# Recognition of a single-stranded DNA-binding protein by a nanobody

The site on this single-stranded DNA-binding protein from Sphingobacteriaceae poses a problem of mixed chemistry. Aliphatic and aromatic groups lie beside charged ones, on a surface that runs from strands through a loop into a helix. A binder must cover the nonpolar patches while leaving the polar groups with partners or water. All structures and outcomes here are a computer model's reading of the interface, and none is a laboratory measurement.

Target sequence: MYSNTGLNKVILVGYITREPRLHTYKDNSQQLVFTITTNEIIRSNNGEIEHTENHHIKIDTNHSALKHITLKKGDMVYVQGKLQTTAHIDEQHIKRYKTEVVANAIEFFKSSLPESLVQDIPQ

Starting nanobody: QVQLVESGGGLVQPGGRLRLSCAASGFNFLVAVMQWYRQSPGTERELVAAIQTIFGKIDYGDSVKGRFTISRDNAKTTVYLEMNSLKPEDTATYYCSADDSRGQYWGRGTQVTVSS

In silico complex, binder last:
């Protein structure tokens, strides 16, 4: 038995922007797949620009991180996992790469401060 | 399973300073809003300050604005309350609280007494 010789860790906080779906593989294993979108401001010599990034998340449906949670489009979540890049040959015989996050922890993210400190905001 | 342990309370003269600490464990600190509350005997528990841990969004109760500073150390999963220009009316038990999507959790409290 050997130890790992590297570190592969990703932490994301963002919104689920596509409805989570089940994906069934040929061996009948199932994963939950969804997309998290992160938004950031990138500063440069010429000012600030917004950057959004879409992250493809997958997690085995029997993983303990999914116990007692249901994910939907619009949820703000914290995801911890690792990067996994796979390759396939497309219809034009070109090697294509897909980078995904294999999640091992998913939690809802609390973004609001307590009501007693928040001024009334018109809706 | 959730633990919030406050420290740093004590007796201090008016105008003095104290720094409270709250060591947190048993939950994901990065998804929570950490809070300080205080309560004097015969009064309702008052929200003093709050911080959203990962992004650092902060707010304060009106009575402590400009005198108290909340901060956190995400690596130590610890939140702090730096209290300056202390007044007798700041005398209370100060409670650390964590609020996440599952609920709100409370520490045992630490006593702060401001008296000449």
């Amino acid at each position: 038995m050997y130890s790992n010789t590297g570190l592969n860790k990703v932490i994301l906080v963002g919104y689920i922007t596509r409805e989570p779906r089940l994906h069934t593989y040929k061996d009948n294993s199932q994963q939950l797949v969804f997309t998290i979108t992160t938004n950031e401001i990138i500063r440069s010599n010429n000012g600030e620009i917004e950057h959004t990034e879409n992250h493809h998340i997958k997690i085995d449906t029997n993983h303990s991180a999914l116990k007692h949670i249901t994910l939907k489009k619009g949820d703000m979540v914290y995801v911890q996992g690792k990067l996994q890049t796979t390759a396939h040959i497309d219809e034009q015989h070109i090697k294509r790469y897909k980078t995904e996050v294999v999640a091992n922890a998913i939690e809802f993210f609390k973004s609001s401060l307590p009501e007693s400190l928040v001024q009334d905001i018109p809706q | 399973q959730v633990q919030l342990v406050e420290s740093g309370g004590g007796l201090v003269q008016p105008g003095g300073r104290l720094r409270l600490s709250c060591a947190a464990s048993g939950f994901n600190f990065l998804v929570a809003v950490m809070q300080w509350y205080r309560q004097s005997p015969g009064t309702e528990r008052e929200l003093v300050a709050a911080i959203q841990t990962i992004f650092g969004k902060i707010d304060y109760g009106d009575s402590v604005k400009g005198r108290f500073t909340i901060s956190r150390d995400n690596a130590k999963t610890t939140v702090y309350l730096e209290m300056n220009s202390l007044k007798p009316e700041d005398t209370a038990t100060y409670y650390c609280s964590a609020d996440d999507s599952r609920g709100q959790y409370w520490g045992r409290g630490t006593q702060v007494t401001v008296s000449s």

Residues are numbered sequentially along each chain, not by an antibody scheme. The target presents I11, V13, Y78, E107 and F108 on strands, F109, K110, S111, L113 and P114 in a loop, and S116 and L117 in a helix. Each mutant is compared with the current lead, initially the starting nanobody.

Mutant 1. The binder receives L30->F in CDR1 and D99->E in CDR3, and the predicted outcome for binding is essentially no change. L30 only grazes target Y78 and F109, whereas F30 rests against Y78. E99 preserves the salt bridge to target K110 and also lies against that lysine. The closer contacts bring no evident gain, and the lead stands.

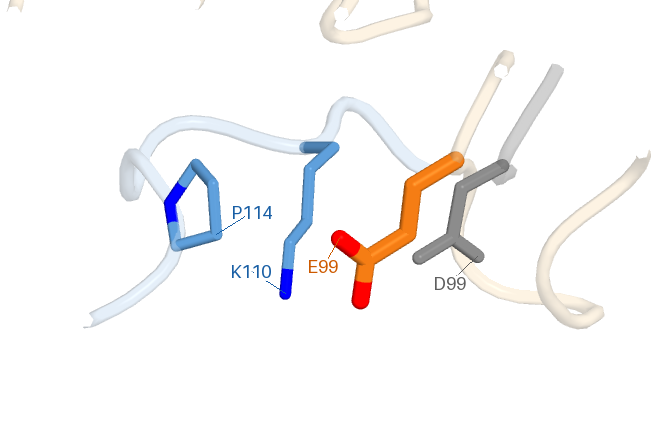
D99->E near target K110 and P114, with the old side chain gray, the new one orange and target residues blue. Here and below, any dashes link polar atoms that lie close in one sampled model; some don't hold up in repeat predictions, and the text doesn't count them.

Mutant 2. The variant with A50->I and I54->L, both in CDR2, loses predicted affinity. In the lead, A50 meets target P114 and I54 meets target F109. The mutant has no reliable modelled pose, so neither substitution can be singled out. Both alter the shape of a nonpolar contact, which may spoil the fit.

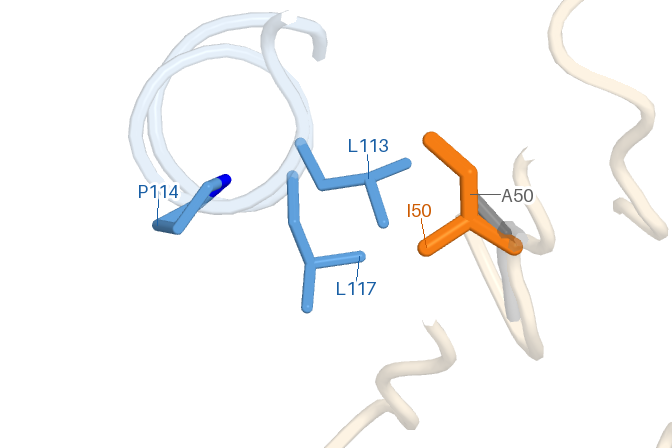
A50->I near target L113, P114 and L117.

Mutant 3. Following D59->Y in CDR2, the binder is expected to hold the target about as tightly as the current lead. D59 brushes target L113, and the tyrosine finds no lasting partner. Binder D99 settles against target K110, while binder V33 loses contact with that lysine and V31 loses its backbone hydrogen bond to it. These changes may offset one another, and the substitution is not kept.

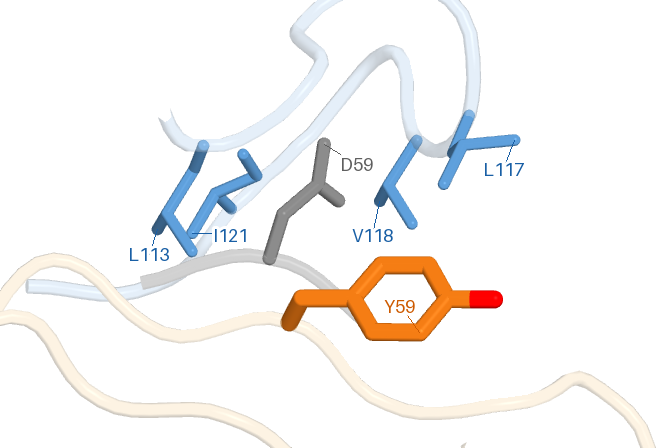
D59->Y near target L113, L117, V118 and I121.

Mutant 4. As for L30->N in CDR1 with D100->N in CDR3, the model predicts tighter binding. Unlike leucine, N30 both packs against target Y78 and hydrogen-bonds to it, a plausible source of the gain, although the substitutions are not separated. Position 100 remains at the fringe of target K110. Binder V31 gains contact with target E107, and I54 with target Y78, while the V31 backbone bond and V33 contact to target K110 disappear. This mutant becomes the current lead.

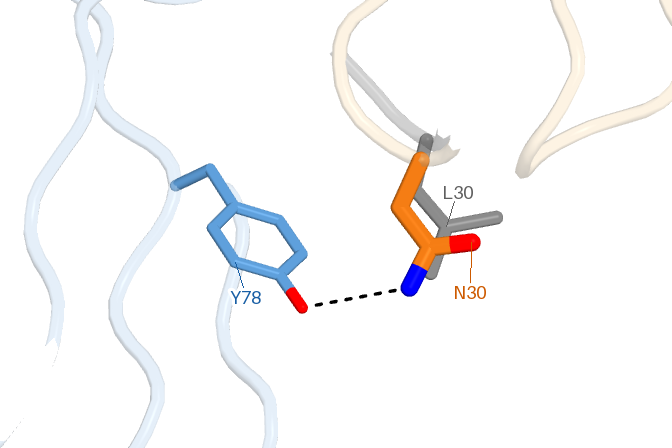
L30->N beside target Y78.

Mutant 5. Should the binder carry N30->V and D99->E, its affinity is predicted to fall sharply. No dependable pose emerges. Valine cannot reproduce the hydrogen bond from N30 to target Y78, whereas glutamate retains the charge that faces target K110 and was tolerated in mutant 1. Suspicion therefore rests on the valine.

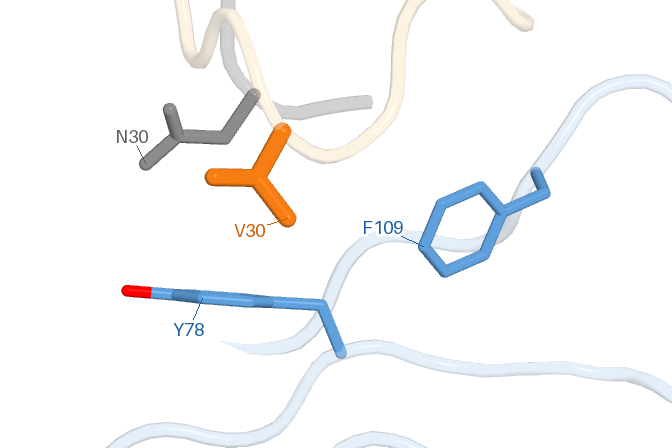
N30->V near target Y78 and F109.

Mutant 6. In silico, the affinity of the variant with I58->L in CDR2 and D99->E improves over the current lead. Either residue at 58 merely skims target L113, and either acid at 99 lies against target K110 in a salt bridge. The contacts do not explain the gain. Both substitutions are carried forward in the new lead.

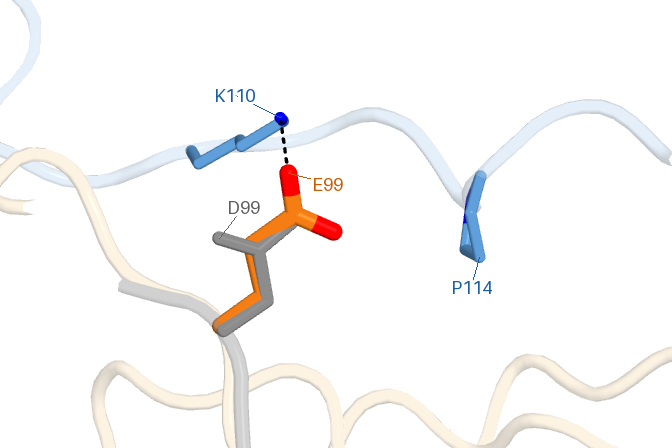
D99->E near target K110 and P114.

Mutant 7. The binder receives F55->Y in CDR2 and E99->I, and the predicted outcome is a steep decline in binding. The model cannot place it with confidence. Tyrosine adds a hydroxyl to the ring that covers target V13 and F109, while isoleucine removes the counter-charge for target K110. The lost charge is the more drastic chemical change, but either could contribute.

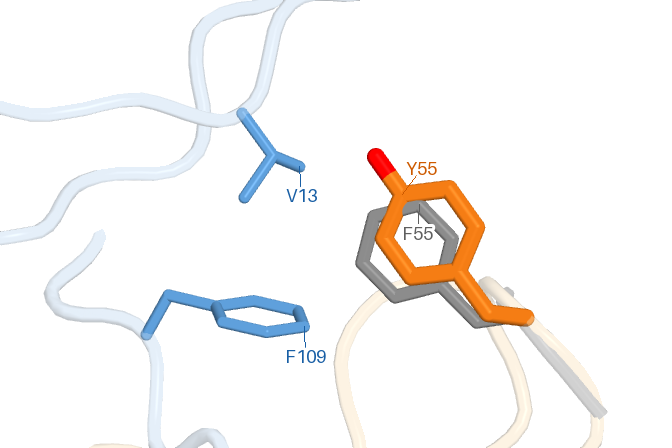
F55->Y laid onto the earlier design's pose, near target V13 and F109.

Mutant 8. The E99->Q variant loses much of its predicted affinity and has no trustworthy pose. Glutamine is nearly the same size and shape as glutamate, but cannot form a salt bridge with target K110. This lone substitution suggests that the negative charge itself matters.

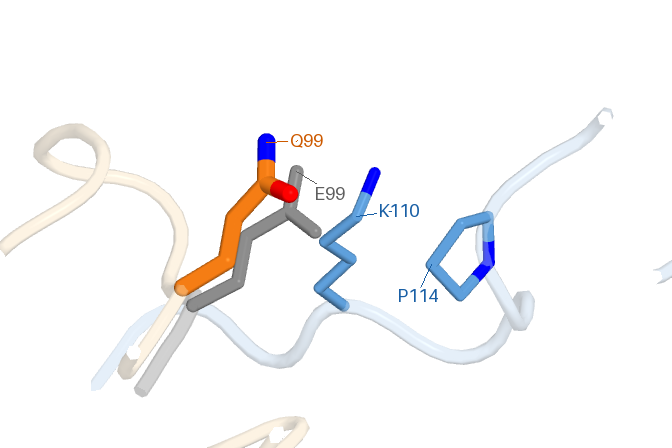
E99->Q near target K110 and P114.

Mutant 9. Following N30->D and I54->V, the binder is expected to hold the target far less tightly. D30 has no steady contact where N30 bonded to target Y78. The shorter V54 keeps target F109 but no longer reaches Y78. The pose shifts, and binder Q52 loses a hydrogen bond to the backbone of target S111. Releasing the tyrosine at both positions may account for the decline.

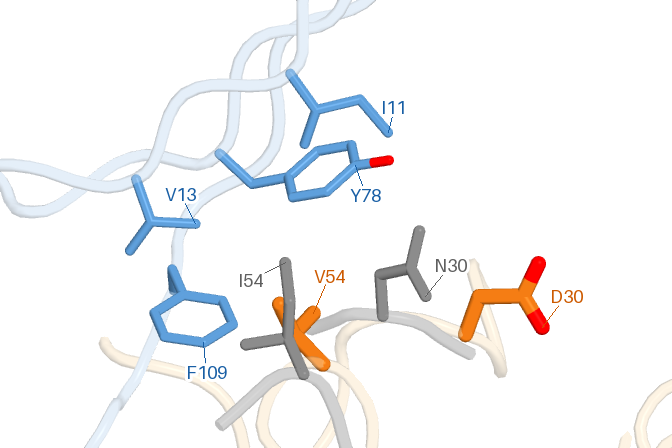
I54->V and N30->D near target I11, V13, Y78 and F109.

Mutant 10. As for V31->F in CDR1, the model predicts much looser binding and offers no reliable pose. V31 nestles among target Y78, E107 and F109. A phenyl ring is probably too large for that space, however well it might otherwise suit aromatic neighbours.

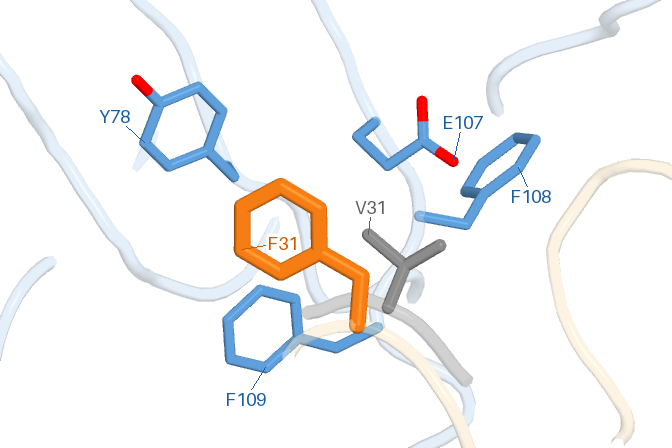
V31->F near target Y78, E107, F108 and F109.

Mutant 11. Should the binder carry N28->P in CDR1 and S101->L in CDR3, its affinity is predicted to drop steeply. In the lead, N28 lies against target Y78 and E107, and S101 against target F108. Proline removes an amide and constrains the backbone, while leucine replaces a small hydroxyl-bearing group with bulk. With no secure pose, their effects cannot be disentangled.

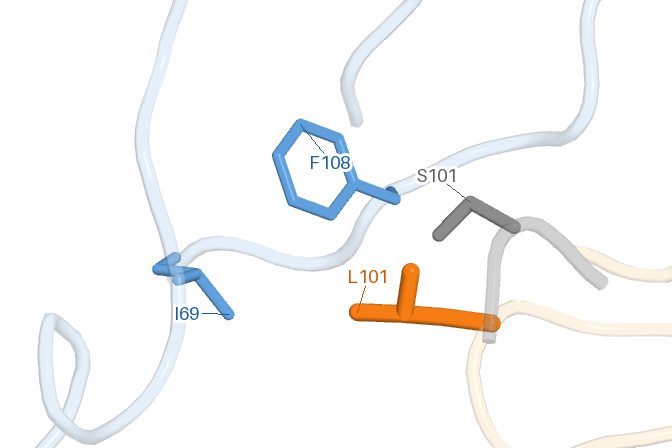
S101->L near target I69 and F108.

Mutant 12. In silico, the affinity of the N30->I variant declines greatly relative to the current lead, and its placement is uncertain. The side-chain hydrogen bond to target Y78 is no longer possible. Yet earlier designs docked with leucine or phenylalanine here, so the beta-branching shared by isoleucine and valine may be an additional liability.

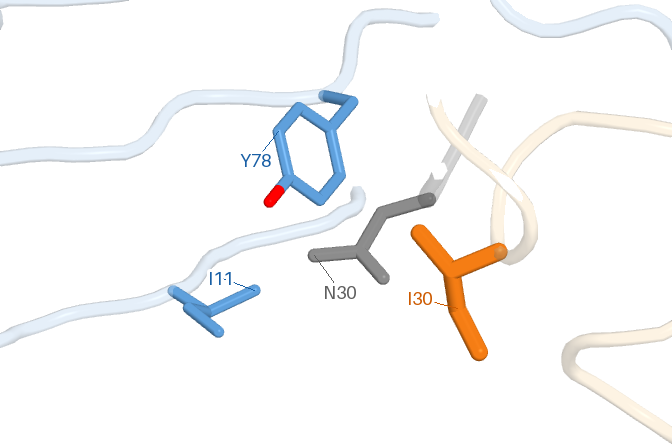
N30->I near target I11 and Y78.

Mutant 13. The binder receives I54->V and, in CDR3, R102->K, and the predicted outcome is a decline in binding. V54 again keeps target F109 but loses Y78. Although still positive, K102 fails to maintain the salt bridge from R102 to target E107, perhaps for lack of reach. A new contact between binder F55 and target M76 apparently does not compensate.

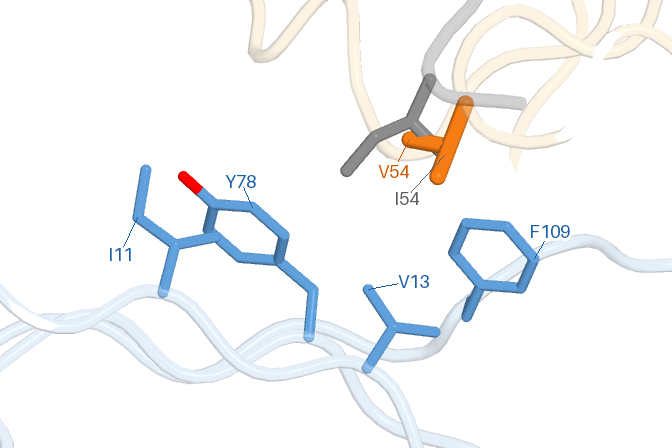
I54->V near target I11, V13, Y78 and F109.

Mutant 14. The A50->Y variant gains predicted affinity. Alanine touches only target P114, whereas the tyrosine spans L113 and P114. Binder Q52 now lies against target L113, giving up its contact with F109 and its hydrogen bonds to the backbone of target K110 and S111. A flat ring covering leucine and proline seems to be worth more than those bonds. This mutant becomes the current lead.

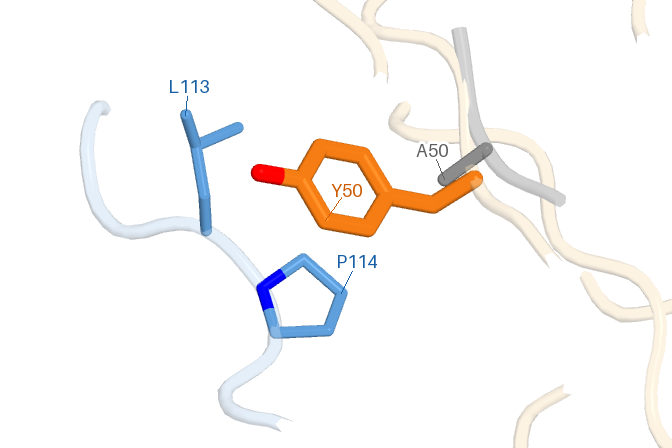
A50->Y near target L113 and P114.

Mutant 15. Following V33->T in CDR1 and L58->T, the binder is expected to hold the target much less tightly. No dependable pose is found. V33 packs against target L113 and P114, and threonine brings a hydroxyl to that nonpolar contact. L58 has no steady target partner, so any effect there is probably indirect.

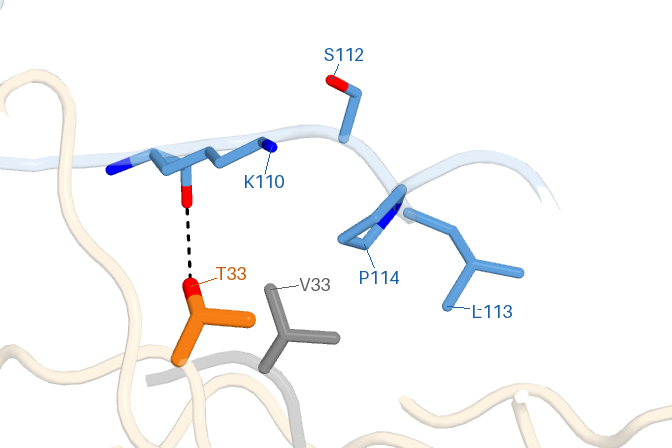
V33->T near target K110, S112, L113 and P114.

Mutant 16. As for V33->T alone, the model predicts far looser binding, again without a reliable pose. This substitution is thus enough to produce a large loss in the current lead. Exchanging a methyl for a hydroxyl beside target L113 and P114 may be costly in these particular surroundings.

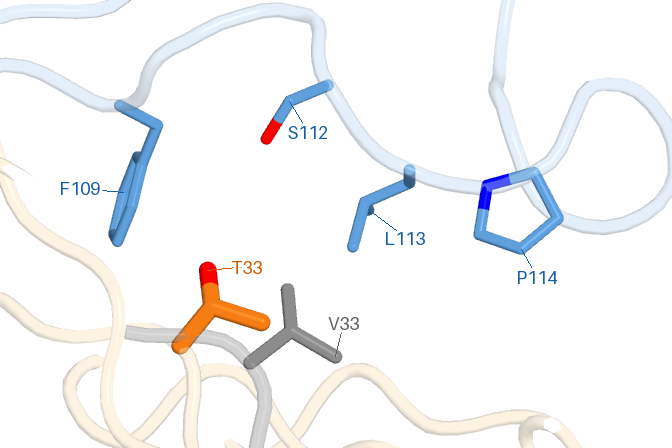
V33->T near target F109, S112, L113 and P114.

Mutant 17. Should the binder carry I54->W and S101->W, its affinity is predicted to fall sharply. I54 fits against target Y78 and F109, and S101 against target F108. Large indole rings could crowd either site, but the uncertain pose leaves the cause unresolved.

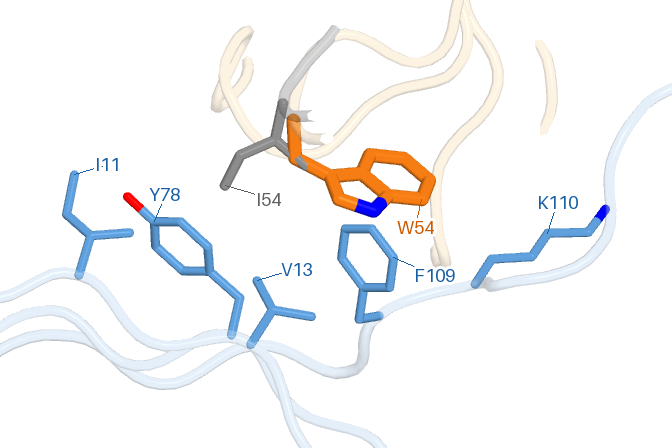
I54->W laid onto the earlier design's pose, near target I11, V13, Y78, F109 and K110.

Mutant 18. In silico, the affinity of the variant with F55->Y and R102->Y declines relative to the current lead. Y55 still covers target V13 and F109. R102, by now only grazing target E107, gives way to a tyrosine with no stable contact, and binder S101 loses target F108. The lost contacts point toward CDR3, though they do not clear Y55.

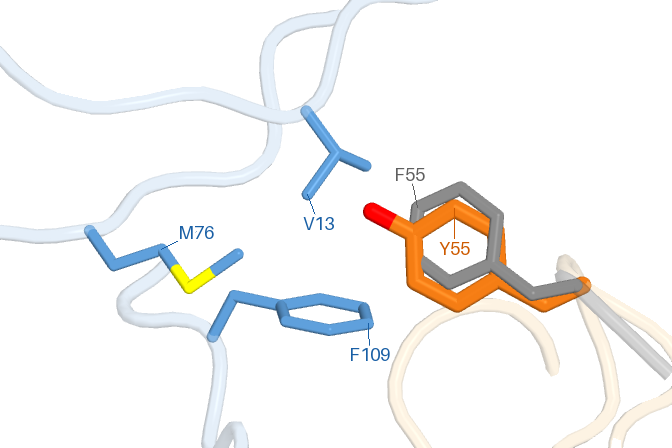
F55->Y near target V13, M76 and F109.

Mutant 19. The binder receives V33->T and, in CDR2, T53->V, and the predicted outcome for binding is an improvement. T33 keeps the contact with target P114 but gives up L113. Neither residue at 53 engages the target steadily. Since mutant 16 differs only at this position, T53->V turns a large loss into a gain. The contacts do not show how, although an effect on the binder's own loop packing is conceivable. Both substitutions are kept.

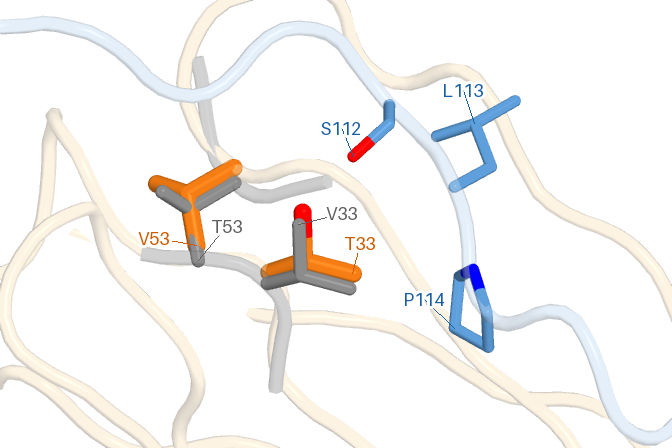
V33->T and T53->V near target S112, L113 and P114.

Mutant 19 is the best design overall, with a confidently modelled interface and far better predicted binding than the starting nanobody. It carries L30->N, V33->T, A50->Y, T53->V, I58->L, D99->E and D100->N.

Final nanobody: QVQLVESGGGLVQPGGRLRLSCAASGFNFNVATMQWYRQSPGTERELVAYIQVIFGKLDYGDSVKGRFTISRDNAKTTVYLEMNSLKPEDTATYYCSAENSRGQYWGRGTQVTVSS

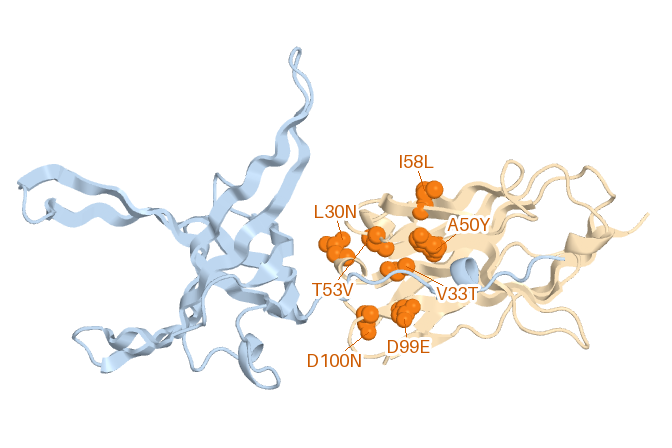
The final complex, with the target pale blue, the binder pale orange and side chains that differ from the start as orange spheres.

For this target, the predictions favor a binder with precisely placed polar partners: an acid at 99 for target K110, and asparagine at 30 for target Y78. In the final model, binder N28 also hydrogen-bonds to target E107, and the small S101 to the backbone of target F108.

Around these, the predictions favor closely fitted nonpolar groups. A compact V31 and a full-length I54 meet target Y78 and F109, and the ring of F55 covers target V13 and F109. Tyrosine at 50 covers target L113, P114 and L117, flanked by binder Q35, L47, Q52 and K57.

The models argue against a neutral residue at 99, a beta-branched residue at 30 and a bulky ring at 31. Evidence from paired substitutions also cautions against reshaping I54, enlarging S101 or replacing R102. Threonine at 33 is favored only together with valine at 53, so these positions are best judged as a pair.